# Side chain by side chain: a minibinder against a bacterial peptidoglycan-binding protein

Our starting design was a 92-residue minibinder that laid two helices across a largely helical face of its target, a bacterial peptidoglycan-binding protein. Every structure and binding outcome here was computed, and none was measured.

The target sequence: MMASDDNIAALQEALDICGYKPGKHDGVMGKRTRNAIRDFQKDAGVDVDGDVGPQTRGALAQRLSEVAVRAQHLAGFFQGGGQSVEDEL

The starting binder: ESAFMLSLRIMRILARWLKEAKLEERPTAIKVFKEVIDSMVKYASPKKKKAMKKLQTKINKVLAKIGKTENADDYIKELESLLDELEKVIKQ

Modelled complex:
Amino acid sequence: MMASDDNIAALQEALDICGYKPGKHDGVMGKRTRNAIRDFQKDAGVDVDGDVGPQTRGALAQRLSEVAVRAQHLAGFFQGGGQSVEDEL
Amino acid sequence: ESAFMLSLRIMRILARWLKEAKLEERPTAIKVFKEVIDSMVKYASPKKKKAMKKLQTKINKVLAKIGKTENADDYIKELESLLDELEKVIKQ
Repeated sequence: MMASDDNIAALQEALDICGYKPGKHDGVMGKRTRNAIRDFQKDAGVDVDGDVGPQTRGALAQRLSEVAVRAQHLAGFFQGGGQSVEDEL
Repeated sequence: ESAFMLSLRIMRILARWLKEAKLEERPTAIKVFKEVIDSMVKYASPKKKKAMKKLQTKINKVLAKIGKTENADDYIKELESLLDELEKVIKQ
């Protein structure tokens, strides 16, 4: 299920947000992007095929949620009311 | 603000994926979308929280329509417009 150039660029941005290295977000399914997809698939425990099907997209969406929620939680700590990170470890 | 802008970027990605998703694929993206907006409202400053809650309500209603409607193109456009409004609240 290969998507349009805009969807590939969104995929590249999602992988980058999650800490994988897809290269430029240029909408081109190049070697760096396919490698980043495979690395994510390995970590997520889904089929490692270098393609973004429904299973991979669902896993990636879940990971994006975790990144967003953690970032907001940390921002709350620094905006003037948070507790020490050390206290939460 | 940068954490809220990251969350907005993530929601725009999810909206893009909803355009391509078959009806049966949408529930996962919609669930994630709701989790992100709920977190934004939870951690919003008191000044922005009321405006974000109003947008959350509108967003959740549109997401429900997207989850039930095979051709959701118009609802996805409405969702993107609500994200533009959310961006303005974030940047105030």

On the binder's first helix, Ile10, Ile13, Leu14 and Trp17 covered a nonpolar patch that included target Ala14, Ile17, Ala61 and Leu64. Binder Arg9 formed a salt bridge with target Glu13, and binder Ser7 hydrogen-bonded to target Gln72. The second helix ran alongside, from Glu25 on target Pro54 to Tyr43 on target Gln72 and His73.

Each candidate was compared with its parent, meaning the best design up to that point.

## E25M+M40K

Let's begin on the second helix, where Glu25 rested on target Pro54 and Met40 grazed target Gln72. With E25M+M40K, the binder's predicted hold on the target loosened sharply. Both new side chains kept those same contacts, so the interface offered little explanation. Perhaps Met40 helped pack the binder itself, a job poorly suited to a charged lysine.

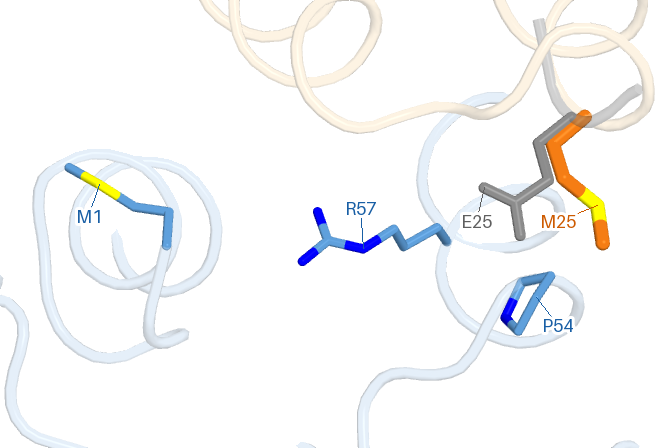
E25M, with the old side chain in gray, the new one in orange, and target Met1, Pro54 and Arg57 in blue. Throughout, dashed lines are the polar contacts of just the one model drawn; the text goes by what most predictions agree on, which may be fewer bonds.

## E35D+M40K

This candidate repeated the lysine substitution and shortened Glu35, which hydrogen-bonded to target Ser65. Now, when it came to E35D+M40K, modelled binding got worse. Asp35, one carbon shorter, apparently could not reach far enough to keep the bond, while Lys40 again only brushed target Gln72. Either change could have been responsible.

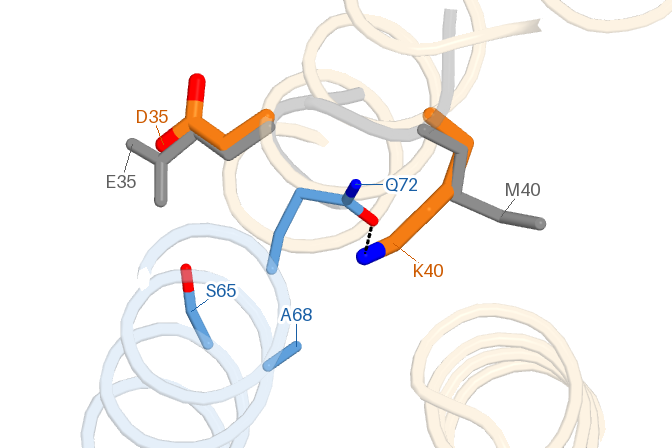
E35D+M40K beside target Ser65, Ala68 and Gln72.

## A3P+S39T

Binder Ala3 lay against target Ala71 and Gln72, and Ser39 against target Val69. Once A3P+S39T was introduced, the design became a tighter binder in the prediction, and it took over as the parent.

Pro3 added target Ala75 to its contacts, and Thr39 added target Gln72. Elsewhere, Trp17 gained a hydrogen bond to target Asn7, while Ser7 lost its own to target Gln72. Proline is often tolerated in a helix's first turn, and its ring plausibly supplied extra nonpolar surface for the target's alanines.

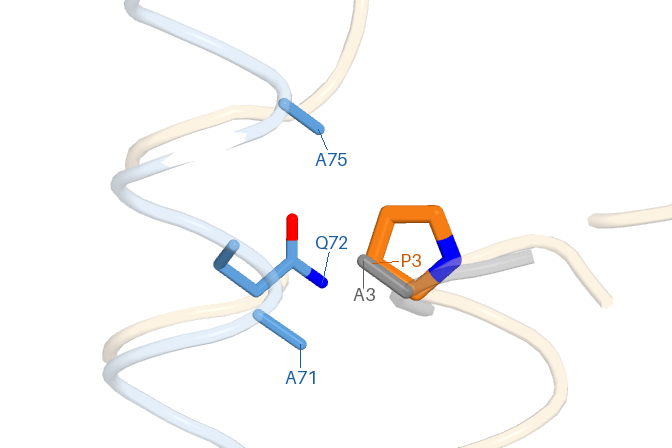
A3P beside target Ala71, Gln72 and Ala75.

## R16Y+Y43R

In this parent, Arg16 hydrogen-bonded to the backbone of target Asp6 and touched target Ala10, while Tyr43 leaned on target Gln72 and His73. Here was the call for R16Y+Y43R: predicted binding was down. Tyr16 kept the packing without the bond, and Arg43 bonded to the backbone of target Gln72 but left His73. Trp17 also lost its bond to target Asn7. Those losses may have outweighed the gains.

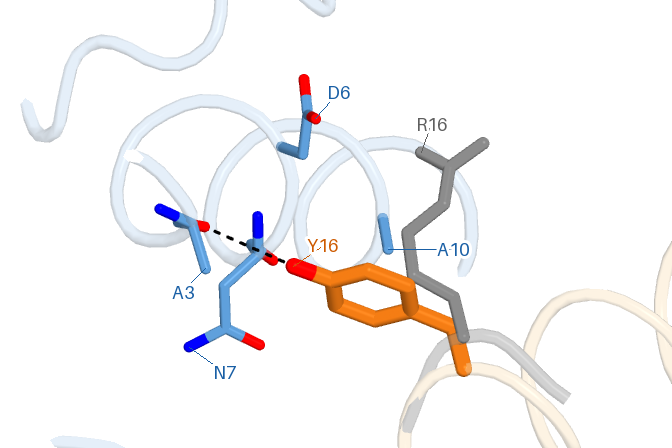
R16Y with target Ala3, Asp6, Asn7 and Ala10.

## L6Y+T28I

Two binder side chains grew here: Leu6, which touched target Ile17, and Thr28, which sat over target Gly58. With L6Y+T28I, the computed hold loosened drastically. The binder could not be placed reliably on the target, leaving no new contacts to interpret. Crowding at either site is one possible explanation.

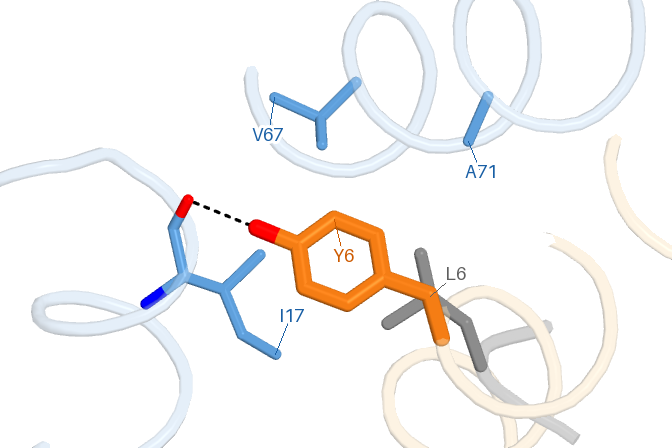
L6Y with target Ile17, Val67 and Ala71.

## F4L+V32I

Phe4 lay against target Gln72, and Val32 met target Ala61, Gln62 and Ser65. When it came to F4L+V32I, predicted binding got worse. Leu4 hardly reached its partner, Ile32 lost target Ser65, and nearby Thr28 came off target Gly58. The extra bulk at position 32 may have nudged the second helix away, though losing the aromatic ring could also have mattered.

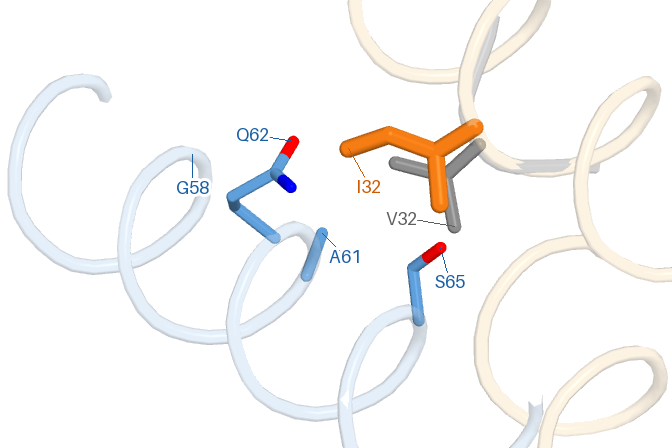
V32I with target Gly58, Ala61, Gln62 and Ser65.

## P3H+W17Q

Consider how much Trp17 did: it touched target Ala14, Arg57, Leu60, Ala61 and Leu64, and hydrogen-bonded to Asn7. Binder Pro3 covered target Ala71, Gln72 and Ala75. Once P3H+W17Q was introduced, the design was predicted to be a much weaker binder.

His3 lost target Ala71, and Gln17 merely skimmed target Arg57 and Ala61. A smaller, polar side chain probably could not cover the nonpolar patch as the indole ring had, although this pair did not separate the two effects.

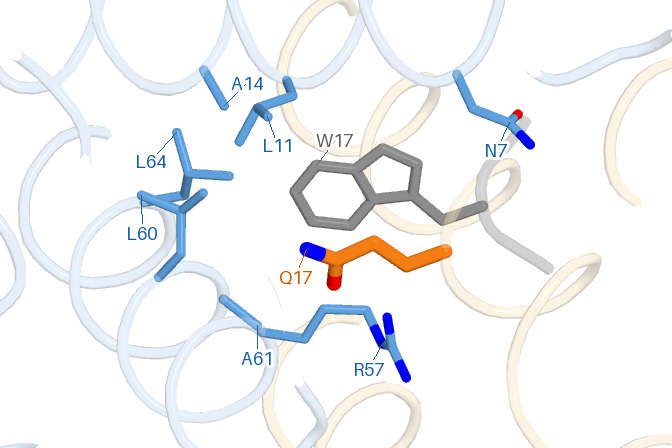
W17Q among target Asn7, Leu11, Ala14, Arg57, Leu60, Ala61 and Leu64.

## P3L+F4E

Pro3 and Phe4 both met target Gln72, with the proline also reaching target Ala71 and Ala75. The call for P3L+F4E: computed binding was far down. Leu3 lost target Ala75, and Glu4 made only glancing contact with target Gln72. Replacing two rings with flexible chains, one of them charged, likely loosened the packing at this end.

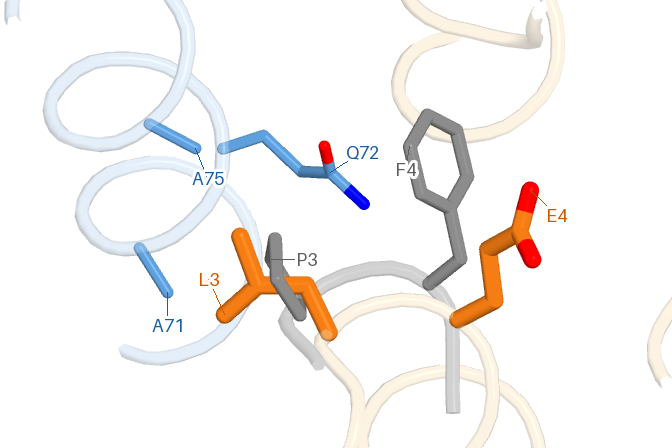
P3L+F4E beside target Ala71, Gln72 and Ala75.

## A29Y+V32A

Ala29 had no consistent contact with the target, while Val32, a helical turn along, touched target Ala61, Gln62 and Ser65. With A29Y+V32A, the predicted hold tightened, and this candidate became the parent.

Tyr29 now reached target Arg57 and Ala61, and Ala32 kept only Ala61. Notice that one position grew while its neighbor shrank. The tyrosine offered a broad new packing surface, and the alanine may have made room for it, but neither was tested alone.

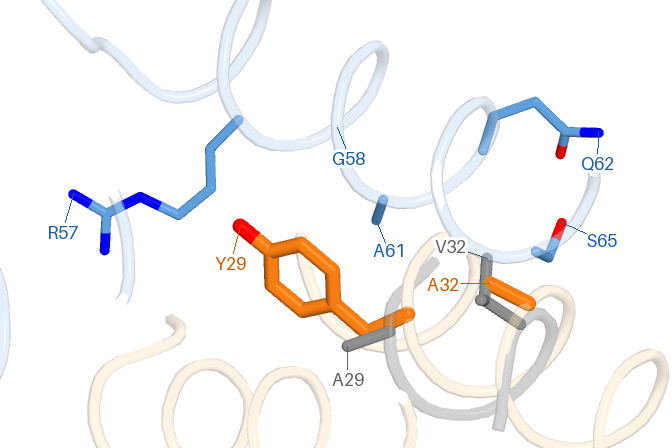
A29Y+V32A with target Arg57, Gly58, Ala61, Gln62 and Ser65.

## T39S+K47D

Thr39 touched target Val69 and Gln72, whereas Lys47, on the binder's third helix, had no lasting partner on the target. Now, when it came to T39S+K47D, expected binding stayed about where it was, and the parent was retained. Ser39 kept both contacts, and Asp47 stayed off the interface. The threonine's methyl group seemed dispensable, hinting that Pro3 had mattered more in the earlier pair.

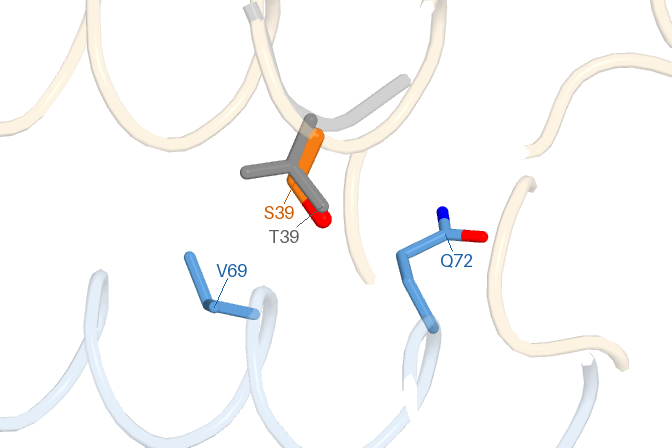
T39S beside target Val69 and Gln72.

## F4E+I13M

Phe4 rested on target Gln72, and Ile13 on target Glu13 and Ala14. Once F4E+I13M was introduced, the design became a weaker binder in the model. Met13 kept its neighbors and added target Ile17, but Glu4 again scarcely met target Gln72. Every candidate that replaced Phe4 had fallen behind, which suggested the ring was useful, though a second substitution always came along.

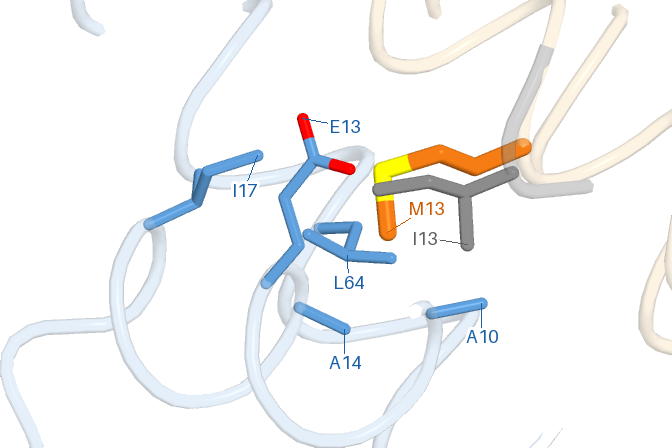
I13M with target Ala10, Glu13, Ala14, Ile17 and Leu64.

## R16E+T39S

In the current parent, Arg16 hydrogen-bonded to target Asn7, and Thr39 touched target Val69 and Gln72. Here was the call for R16E+T39S: predicted binding was up, and both substitutions were carried forward.

Glu16 settled against target Asp6 and Ala10, although its charge should repel the aspartate. Ser39 kept only target Val69. Meanwhile, Ile13 gained target Ala10, Trp17 bonded to the backbone of target Asn7, and Ser7 regained its bond to target Gln72. Since T39S had looked neutral in another pairing, Glu16 was the likelier contributor, perhaps by letting the first helix seat better.

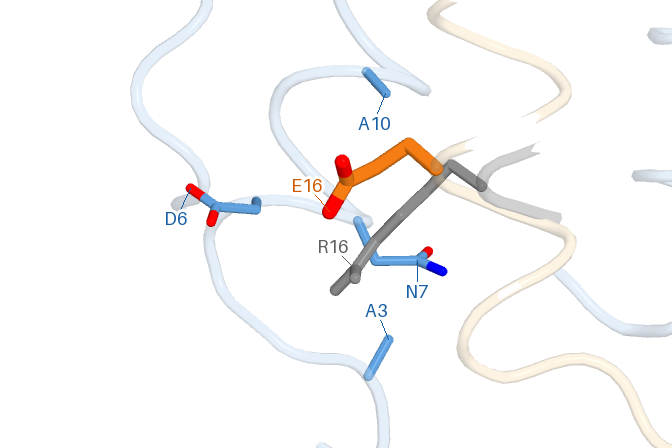
R16E with target Ala3, Asp6, Asn7 and Ala10.

## L6F+E20F

Leu6 touched target Ile17, while Glu20 lay against target Asn7 and hydrogen-bonded to both the backbone and side chain of target Ser4. With L6F+E20F, the modelled hold loosened.

Phe6 added target Val67 and Ala71, but Pro3 lost that same alanine. Phe20 could not make the bonds to target Ser4, and Trp17's backbone bond to target Asn7 went too. The added nonpolar contact probably failed to repay those losses.

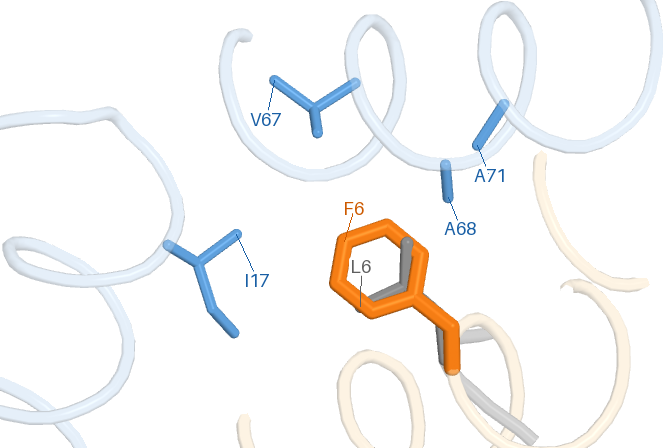
L6F with target Ile17, Val67, Ala68 and Ala71.

## L14I+V36F

Near the middle of the interface, Leu14 met target Ala61, and Val36 met target Ser65 and Ala68. When it came to L14I+V36F, predicted binding got much worse. Phe36 gained target Leu64, but Ile14 nearly lost target Ala61, Ala32 lost it altogether, and Ile10 left target Ala68. The ring may have propped the surfaces apart, while isoleucine's different branching may have shortened its reach.

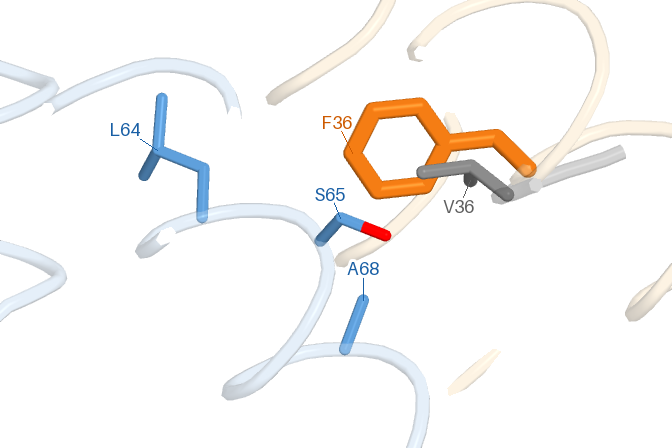
V36F beside target Leu64, Ser65 and Ala68.

## E25N+V36L

Glu25 sat on target Pro54, and Val36 on target Ser65 and Ala68. Once E25N+V36L was introduced, the design was predicted to be neither appreciably tighter nor weaker, so the parent stayed. Asn25 kept its contact, suggesting that the charge there was not essential. Leu36 and Ile10 lost target Ala68, but Leu6 picked it up, and such shifts may have roughly cancelled.

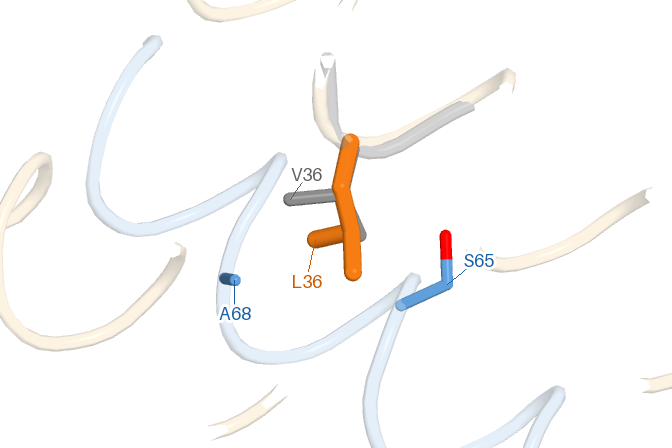
V36L beside target Ser65 and Ala68.

## E24S+K47D

Neither Glu24 nor Lys47 of the binder made sustained contact with the target. The call for E24S+K47D: computed binding was essentially flat, and the parent was kept. Ser24 and Asp47 also stayed clear of the target, which probably explains why changing their charges mattered so little.

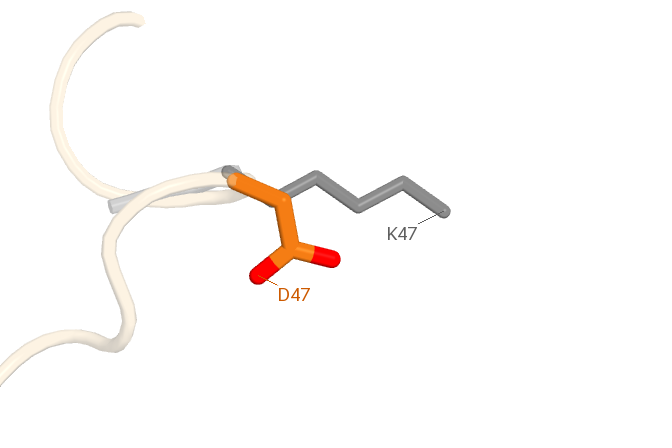
K47D, with no target residue near enough to be drawn.

## The best design: A3P+R16E+A29Y+V32A

The best of the series was the candidate produced by R16E+T39S, and its predicted binding was far better than the starting design's, with a confidently modelled interface. Position 39 had returned to serine, leaving four net substitutions.

Its sequence: ESPFMLSLRIMRILAEWLKEAKLEERPTYIKAFKEVIDSMVKYASPKKKKAMKKLQTKINKVLAKIGKTENADDYIKELESLLDELEKVIKQ

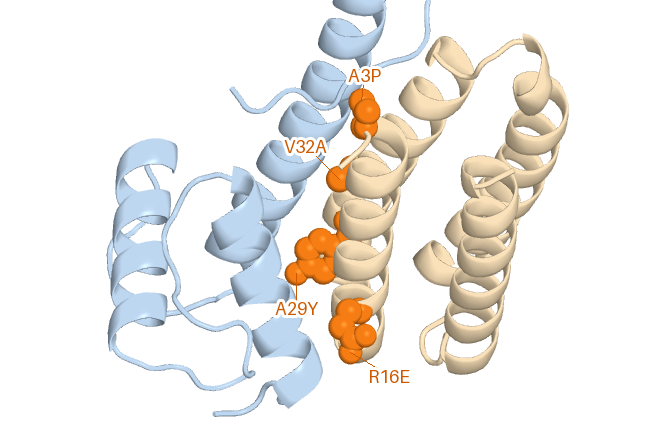
The whole final complex, with the target in pale blue, the binder in pale orange, and the side chains that differ from the start as orange spheres.

So what did this target want? Substitutions came in pairs, so individual preferences remain inferences. At the center, the predictions favored a large aromatic, binder Trp17, over target Leu11, Ala14, Leu60, Ala61 and Leu64, supported by the binder's aliphatic Leu6, Ile10, Ile13 and Leu14. Near target Gln72, they favored rings: binder Pro3, Phe4 and Tyr43. Along the second helix, they favored Tyr29 paired with a small Ala32, and a modest aliphatic side chain at position 36.

Around that core, the favored design kept polar partners: binder Ser7 for target Gln72, Arg9 for target Glu13, Glu20 for target Ser4, and Glu35 for target Ser65. It also carried Glu16 beside target Asp6, a reminder that charge alone can mislead. Binder positions 24 and 47 tolerated change, and position 39 took serine or threonine.

Finally, the predictions argued against designs with aromatic bulk at binder positions 6, 20 or 36, lysine in place of Met40, or smaller side chains where Phe4 and Trp17 had lain against the target.